The target is a bacterial PrcB C-terminal domain-containing protein.

Target sequence: MKAIFNFVIAISLLSTATVHADTIKKTAFETIDKGVYSQYEENNRQHIIEIYNQDEWQEFWNQHTSGTFPLPELPEIDFQKYFILIAIDEIRSSGGYTLEIKEIAIDTAFENRPFEIAIIINFPGSAAGTTAALTRPYHIVKIKK

Starting minibinder sequence: MREIRIYRRGDKVFVEVDSDSPDEGFIFRFRIYNEDGDLLFSVTVRVDEDGDIYVEDEEDYGYEF

The two are predicted to dock like this:
Amino acid sequence: MKAIFNFVIAISLLSTATVHADTIKKTAFETIDKGVYSQYEENNRQHIIEIYNQDEWQEFWNQHTSGTFPLPELPEIDFQKYFILIAIDEIRSSGGYTLEIKEIAIDTAFENRPFEIAIIINFPGSAAGTTAALTRPYHIVKIKK
Amino acid sequence: MREIRIYRRGDKVFVEVDSDSPDEGFIFRFRIYNEDGDLLFSVTVRVDEDGDIYVEDEEDYGYEF
């Protein structure tokens, strides 16, 4: 069952929600794969994806690398020790864009579930020689459980 | 598996969440910076124990989706 919600932006000056800061911690992460040509999903959205087992990882990897020749091998991940976090950009109409995960915070009260992800998007300059090509920047990392 | 999708349509930002686990409630924050370290976009979403969804804050500093 999928939970989907939509919201109208309400600009509230003050959030009254309590963030559990005593269990929220920045975490180290290690790059599994990073690039600009993901084939994951056709829609023009940014994605944050958490993967906790081998079957989910294989399914994602098949989509992500679809149409690539030769097919890249599935990176080996020990899901007893790690989980995977993925950031995928929207589809860009040119080269020169990159995406990098800058910072991850986890909630130690919930088995190190991601609480915050910060990304850096590099925007190509207008004077730079950009190519007219569809790209989809991404960054895939692993995090200790 | 949890998947969070963020996109703009018109003057509104949409956040979609797919999860295959029963929710005990959660908070998730997403932030976008440029290479100079300027914050371009931030959103914090809370889902409570009843499954009700709240946007806790949203800031748009000129990021174009």

All structures and binding effects here are computed, and only experiments could confirm them.

What happens when the binder takes Asp11Val/Arg29Val/Glu35Thr? Asp11 has no steady contact, Arg29 pairs its backbone with the target's Phe115 and Ile117 and forms a salt bridge to Glu116, and Glu35 rests on the target's Asn122. The variant is far less likely to bind, by the model, and is dropped. No reliable pose emerges. Losing the salt bridge may matter, but the substitutions cannot be judged separately.

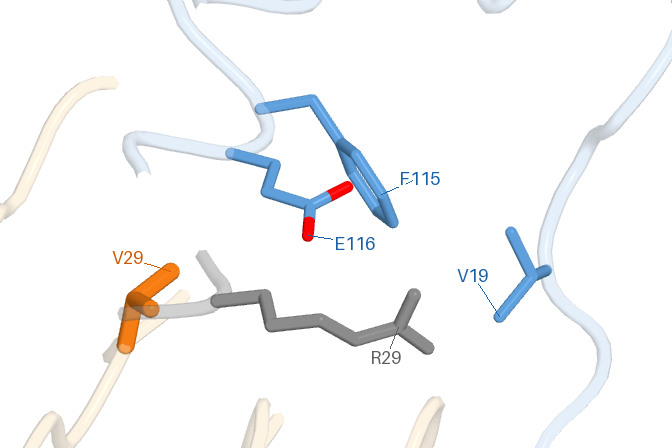
Arg29Val laid onto the earlier pose near target Val19, Phe115 and Glu116, with the old side chain gray, the new one orange and target residues blue. Throughout, dashed lines are the polar contacts of just the one model drawn; only those that persist from model to model count as bonds in the text.

How does the starting design respond to Ser21Tyr/Asn34Asp/Glu56Leu? Ser21 has no steady contact, Asn34 grazes target Ile120 and Ile121, and the binder's Glu56 hydrogen-bonds to target Ser15 and Ala17. The set is predicted to strengthen binding and becomes the current lead. Tyr21 brushes the target's Glu56, Asp34 also reaches target Phe123, and Leu56 holds no lasting contact. These light touches do not explain the gain, though the old hydrogen bonds appear dispensable.

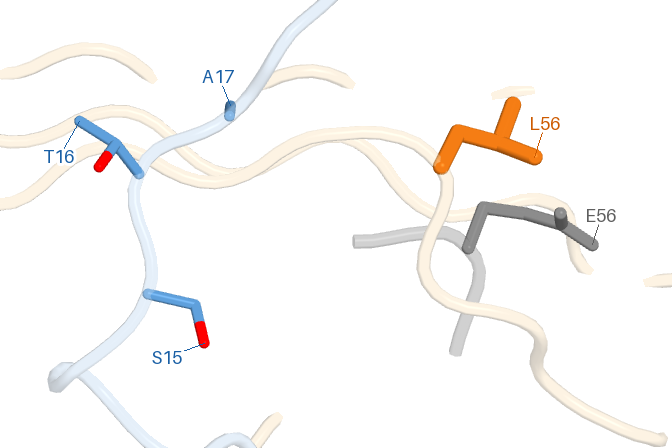
Glu56Leu beside target Ser15, Thr16 and Ala17.

What about Ser19Thr/Glu59Arg, where Ser19 skims target Ala3 and Glu59 has no regular partner? The pair is predicted to be harmless but no help, so the current lead stays. Thr19 keeps the same faint contact, and Arg59 grazes target Ser15 and Thr16. Both positions seem peripheral.

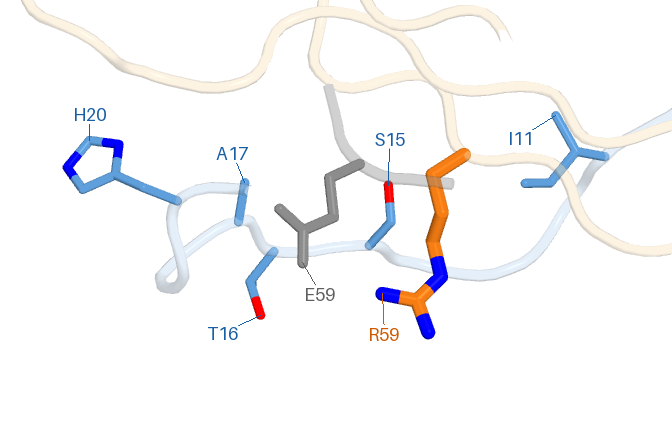
Glu59Arg with target Ile11, Ser15, Thr16, Ala17 and His20.

What does Arg9Asp/Ile53Val do? Arg9 lies near the target's like-charged Arg45, and Ile53 packs against target Phe7 and Ile9. By the model, this variant is more likely to bind, and it takes over as the current lead. Neither new residue has a steady contact, but the pose shifts and the backbone of binder Gly25 bonds to target Arg113. Relief of charge repulsion is a plausible reason, although Val53 could also contribute.

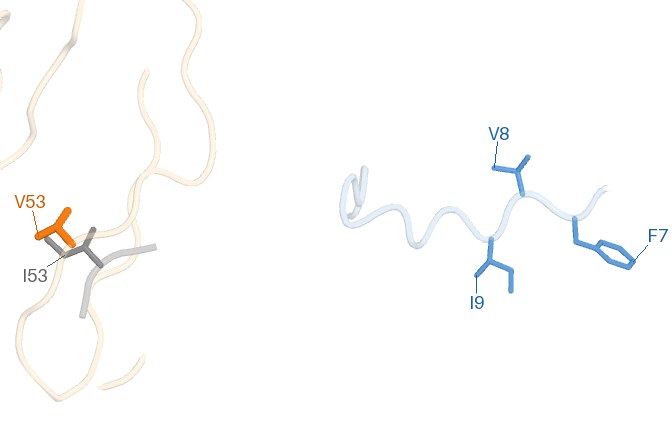
Ile53Val near target Phe7, Val8 and Ile9.

How does Arg5Ser/Ser19Thr compare? Arg5 lies against target His47 and the like-charged Arg45, while Ser19 now has no stable contact. Predicted binding is about the same, and neither substitution is kept. Ser5 hydrogen-bonds to target His47 and Thr19 stays free. Any relief from repulsion may be offset by lost packing, including that of binder Tyr21 on target Tyr52.

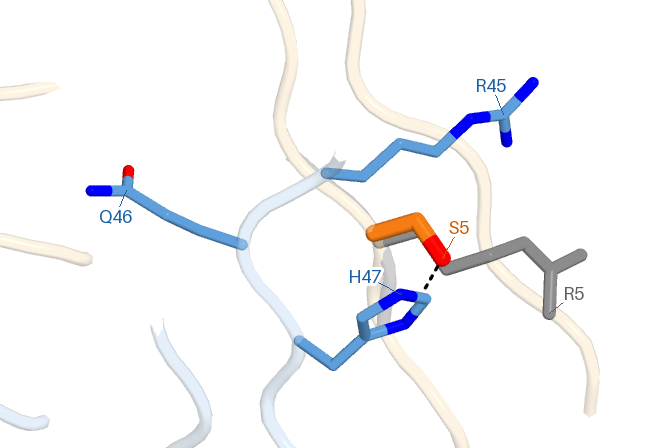
Arg5Ser beside target Arg45, Gln46 and His47.

What follows from Gly25Ser/Phe28Arg/Glu35Lys? Gly25 bonds to target Arg113, Phe28 packs on target Ile48 and Ile117, and Glu35 lightly touches the target from Ile120 to Asn122. This round is predicted to weaken binding and is set aside. In a shifted pose, Ser25 grazes target Asn112, Lys35 meets Asn122, and Arg28 leaves the isoleucines for the target's Phe115 and a salt bridge with Glu50. That bridge probably cannot repay the loss of an aromatic ring from a hydrophobic patch.

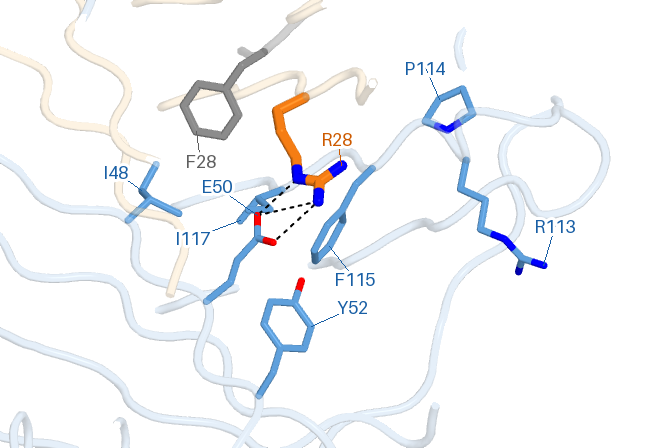
Phe28Arg among target Ile48, Glu50, Phe115 and Ile117.

Where does Glu3Val/Ile27Val/Phe30Ile lead? Glu3 hydrogen-bonds to target Tyr40 and His47, Ile27 leans on target Phe115, and Phe30 covers target Gln46, Ile48 and Ile119. The model makes this variant less likely to bind, leaving the current lead in place. The pose moves, with Val3 touching only target Ile49, Val27 still on Phe115, and Ile30 on Ile48 and Ile117. Lost hydrogen bonds and smaller hydrophobic side chains could both be costly.

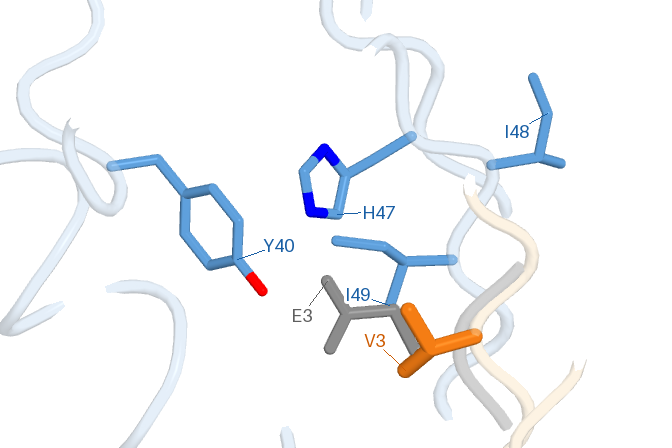
Glu3Val with target Tyr40, His47, Ile48 and Ile49.

And Ile27Val/Phe30Ile alone, changing the same residues over target Phe115, Gln46, Ile48 and Ile119? The pair is predicted to be harmful and is not adopted, so the previous loss does not require Glu3Val. The pose shifts again, Val27 keeps its partner, and Ile30 trades target Gln46 and Ile119 for Ile117. Isoleucine may be too small to span the surface that phenylalanine covers, though Val27 cannot be cleared.

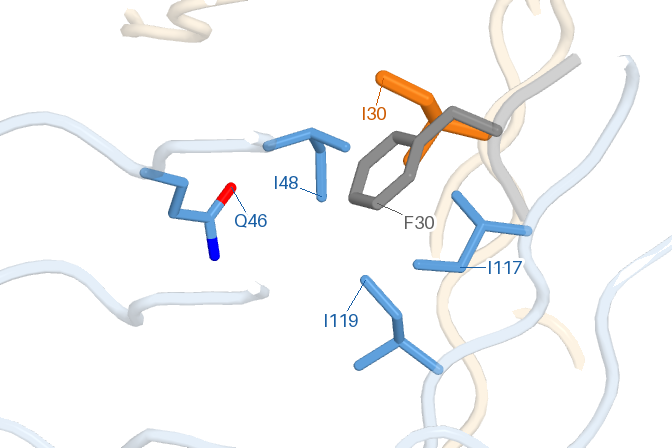
Phe30Ile amid target Gln46, Ile48, Ile117 and Ile119.

What is the effect of Asp23Trp/Arg31Trp/Tyr33Gln? Asp23 has no steady partner, Arg31 forms a salt bridge with target Glu116, and Tyr33 packs on target Lys102 and Ala118. Binding is predicted to weaken sharply, and the variant is discarded. Trp23 merely skims target Asn112. Trp31 and Gln33 keep their backbone bonds to the target strand in a shifted pose, but the salt bridge and tyrosine packing vanish. Strand pairing alone seems insufficient.

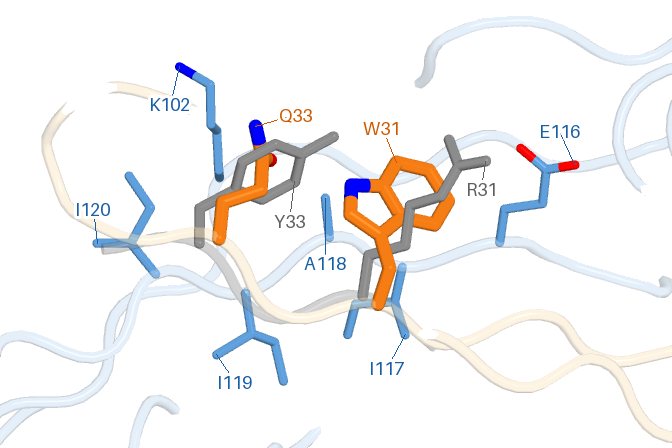
Arg31Trp and Tyr33Gln facing target Lys102, Glu116, Ala118 and Ile119.

How does the binder fare with Met1Asn/Arg2Lys? Met1 packs on target Ile49 and Glu56, and Arg2 binds target Glu50 through its backbone and a salt bridge. It becomes less likely to bind, by the model, so the current lead stands. Lys2 preserves both interactions, while Asn1 keeps target Glu56 but loses Ile49 as the pose shifts. The missing hydrophobic contact is a likely cause, though lysine may also be an imperfect stand-in for arginine.

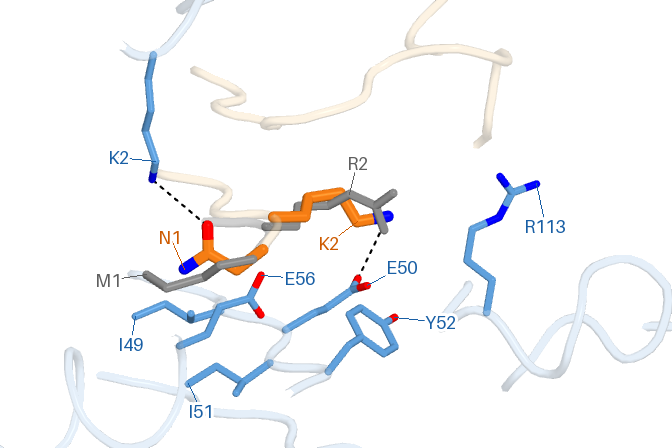
Met1Asn and Arg2Lys near target Ile49, Glu50 and Glu56.

What comes of Phe26Ile/Ile32Val, with Phe26 lying on target Arg113 and Ile32 on target Ile119 and Ile121? These substitutions are predicted to be neutral and are not carried forward. Both new residues keep the old partners, suggesting that smaller hydrophobic side chains suffice here. Binder Tyr63 loses its hydrogen bonds to target Glu90 and Arg92, while the backbone of binder Glu64 gains one to Arg92.

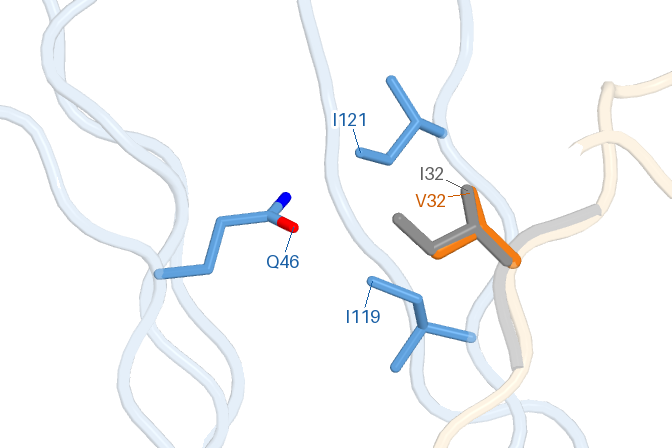
Ile32Val beside target Gln46, Ile119 and Ile121.

What does the model make of Glu3Ile/Tyr7Phe/Tyr63Phe? Glu3 hydrogen-bonds to target Tyr40 and His47, Tyr7 packs on target Arg45, and Tyr63 hydrogen-bonds to target Gln46, Glu90 and Arg92. The combination is predicted to be very harmful and is rejected. The model finds no dependable pose. Each substitution removes a polar group, so lost hydrogen bonding may be responsible, but no single position can be blamed.

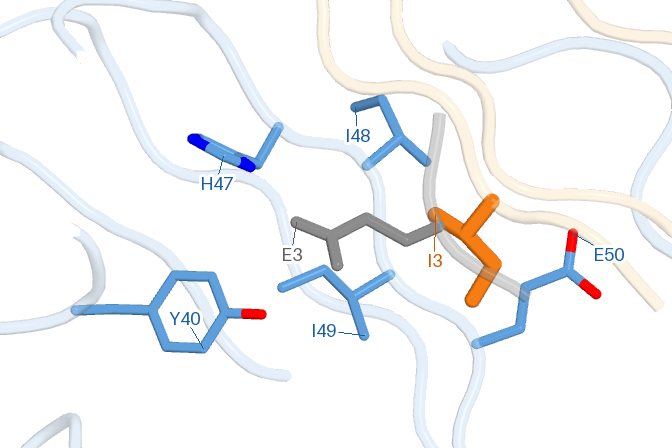
Glu3Ile laid onto the earlier pose near target Tyr40, His47 and Ile49.

What happens with Arg2Glu/Glu64Arg? Arg2 has its salt bridge to target Glu50, and Glu64 only brushes target Glu90 and Arg92. The swap is predicted to weaken binding, and the current lead remains. Arg64 stays marginal, while Glu2 keeps the backbone pairing but loses the bridge. Placing an acid beside the target's acidic Glu50 probably accounts for the decline.

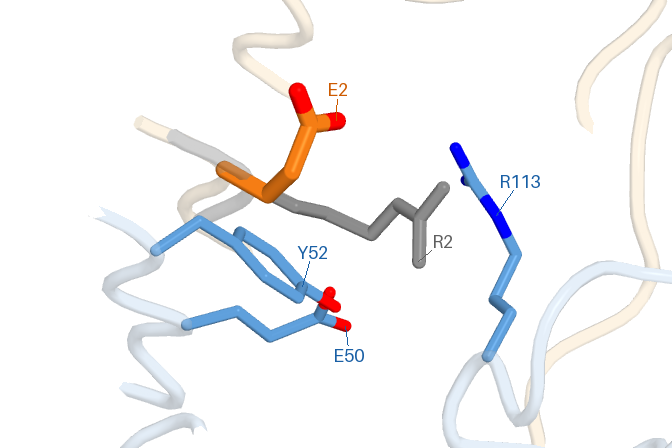
Arg2Glu with target Glu50, Tyr52 and Arg113.

And Arg2His/Arg29Gln, which replaces the arginines bridging to target Glu50 and Glu116? By the model, this design is much less likely to bind, and it goes no further. Both salt bridges disappear and the pose shifts. His2 retains its backbone pairing, but Gln29 loses its own and only rests on target Ile117. These largely neutral side chains presumably cannot anchor the binder to the two acids.

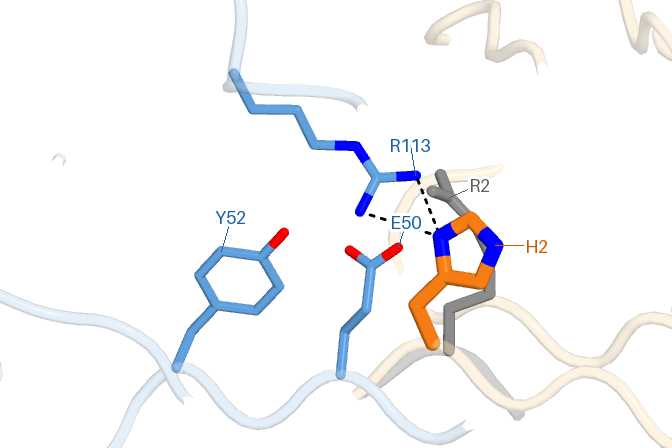
Arg2His near target Glu50, Tyr52 and Arg113.

How does Glu24Lys/Leu40Phe turn out, given that Glu24 grazes target Arg113 and Leu40 packs on target Phe123? The model predicts a harmful effect, so neither is retained. Lys24 has no steady contact and Phe40 stays on Phe123, but the pose moves and binder Gly25 and Phe26 let go of Arg113. Repulsion between lysine and that arginine, or the larger ring's bulk, could be the cause.

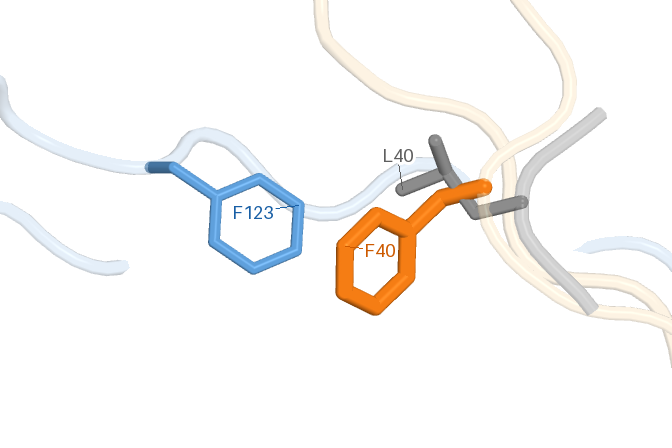
Leu40Phe beside target Phe123.

What of Tyr7Leu/Phe65Tyr, where Tyr7 sits against target Arg45 and Phe65 against target Gln46? Predicted binding weakens greatly, and the pair is dropped. No trustworthy pose is available to explain why. Both rounds that replace Tyr7 end this way, hinting that tyrosine suits the arginine, but each also alters an aromatic residue in the binder's tail.

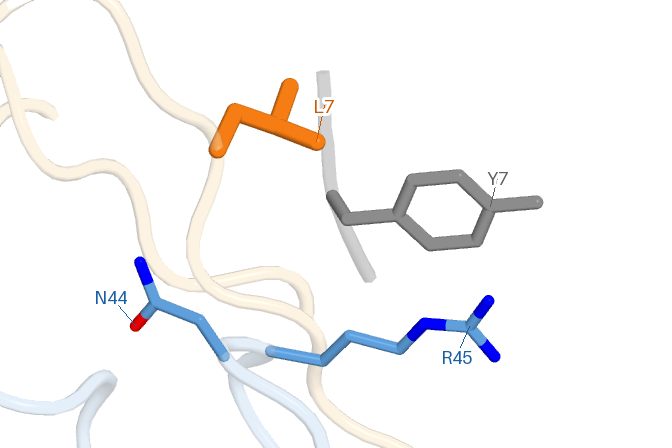
Tyr7Leu laid onto the earlier pose by target Asn44 and Arg45.

What does Ile6Gln/Asp23Lys/Arg31Glu bring? Ile6 pairs its backbone with target Gln46, Asp23 has no regular contact, and Arg31 bridges to target Glu116. The set is predicted to be strongly harmful and is not kept. Gln6 adds a hydrogen bond to target Gln46, Lys23 stays free, and Glu31 keeps its backbone bonds in a shifted pose. As with Trp31, the salt bridge is gone, and repulsion from target Glu116 may add to the cost.

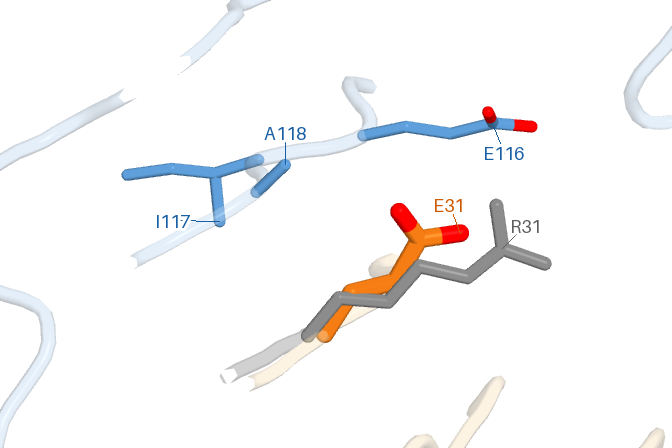
Arg31Glu facing target Glu116, Ile117 and Ala118.

How does Arg2Glu/Glu3Met/Phe28Ile perform? Arg2 bridges to target Glu50, Glu3 bonds to target Tyr40 and His47, and Phe28 covers target Ile48 and Ile117. The variant is far less likely to bind, by the model, and does not replace the current lead. It adopts a different pose, with Met3 on target Ile49, Ile51 and Glu56, and Glu2 and Ile28 making only glancing contacts. Losing several anchors together probably dislodges the strand pairing.

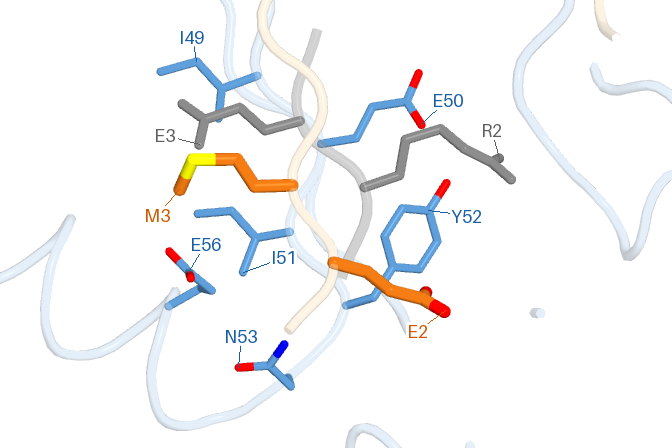
Arg2Glu and Glu3Met near target Ile49, Glu50, Ile51 and Glu56, with the old binder laid onto the new pose.

Which design comes out best overall? It carries Ser21Tyr/Asn34Asp/Glu56Leu from the second round and Arg9Asp/Ile53Val from the fourth. It is more likely to bind than the starting design, by the model, and its interface is predicted with confidence.

Final sequence: MREIRIYRDGDKVFVEVDSDYPDEGFIFRFRIYDEDGDLLFSVTVRVDEDGDVYVLDEEDYGYEF

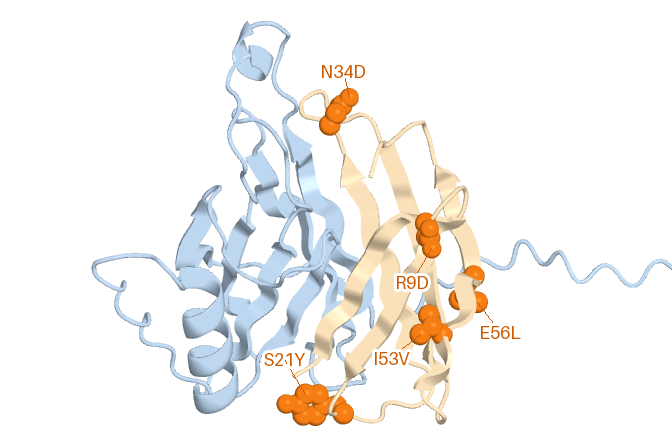
The final complex, with the target pale blue, the binder pale orange and the side chains that differ from the start as orange spheres.

What, then, does this target want from a binder? The predictions favor backbone pairing along two target strands, with binder residues 2 to 6 against Gln46 to Glu50, and 29 to 33 against Phe115 to Ile121. They favor arginine at binder position 2 for target Glu50, and at 29 and 31 for target Glu116. Large hydrophobic side chains suit the target's isoleucines, notably the binder's Phe28, Phe30 and Met1, while positions 26 and 32 tolerate smaller ones. The binder's Glu3, Tyr7, Tyr33 and Tyr63 appear worth keeping for their hydrogen bonds or ring packing.

The predictions argue against acids facing the target's glutamates, a charge in place of Phe28, and possibly positive charge at binder positions 9 and 24, near target Arg45 and Arg113. Because every round combines substitutions, these preferences for individual positions remain inferences.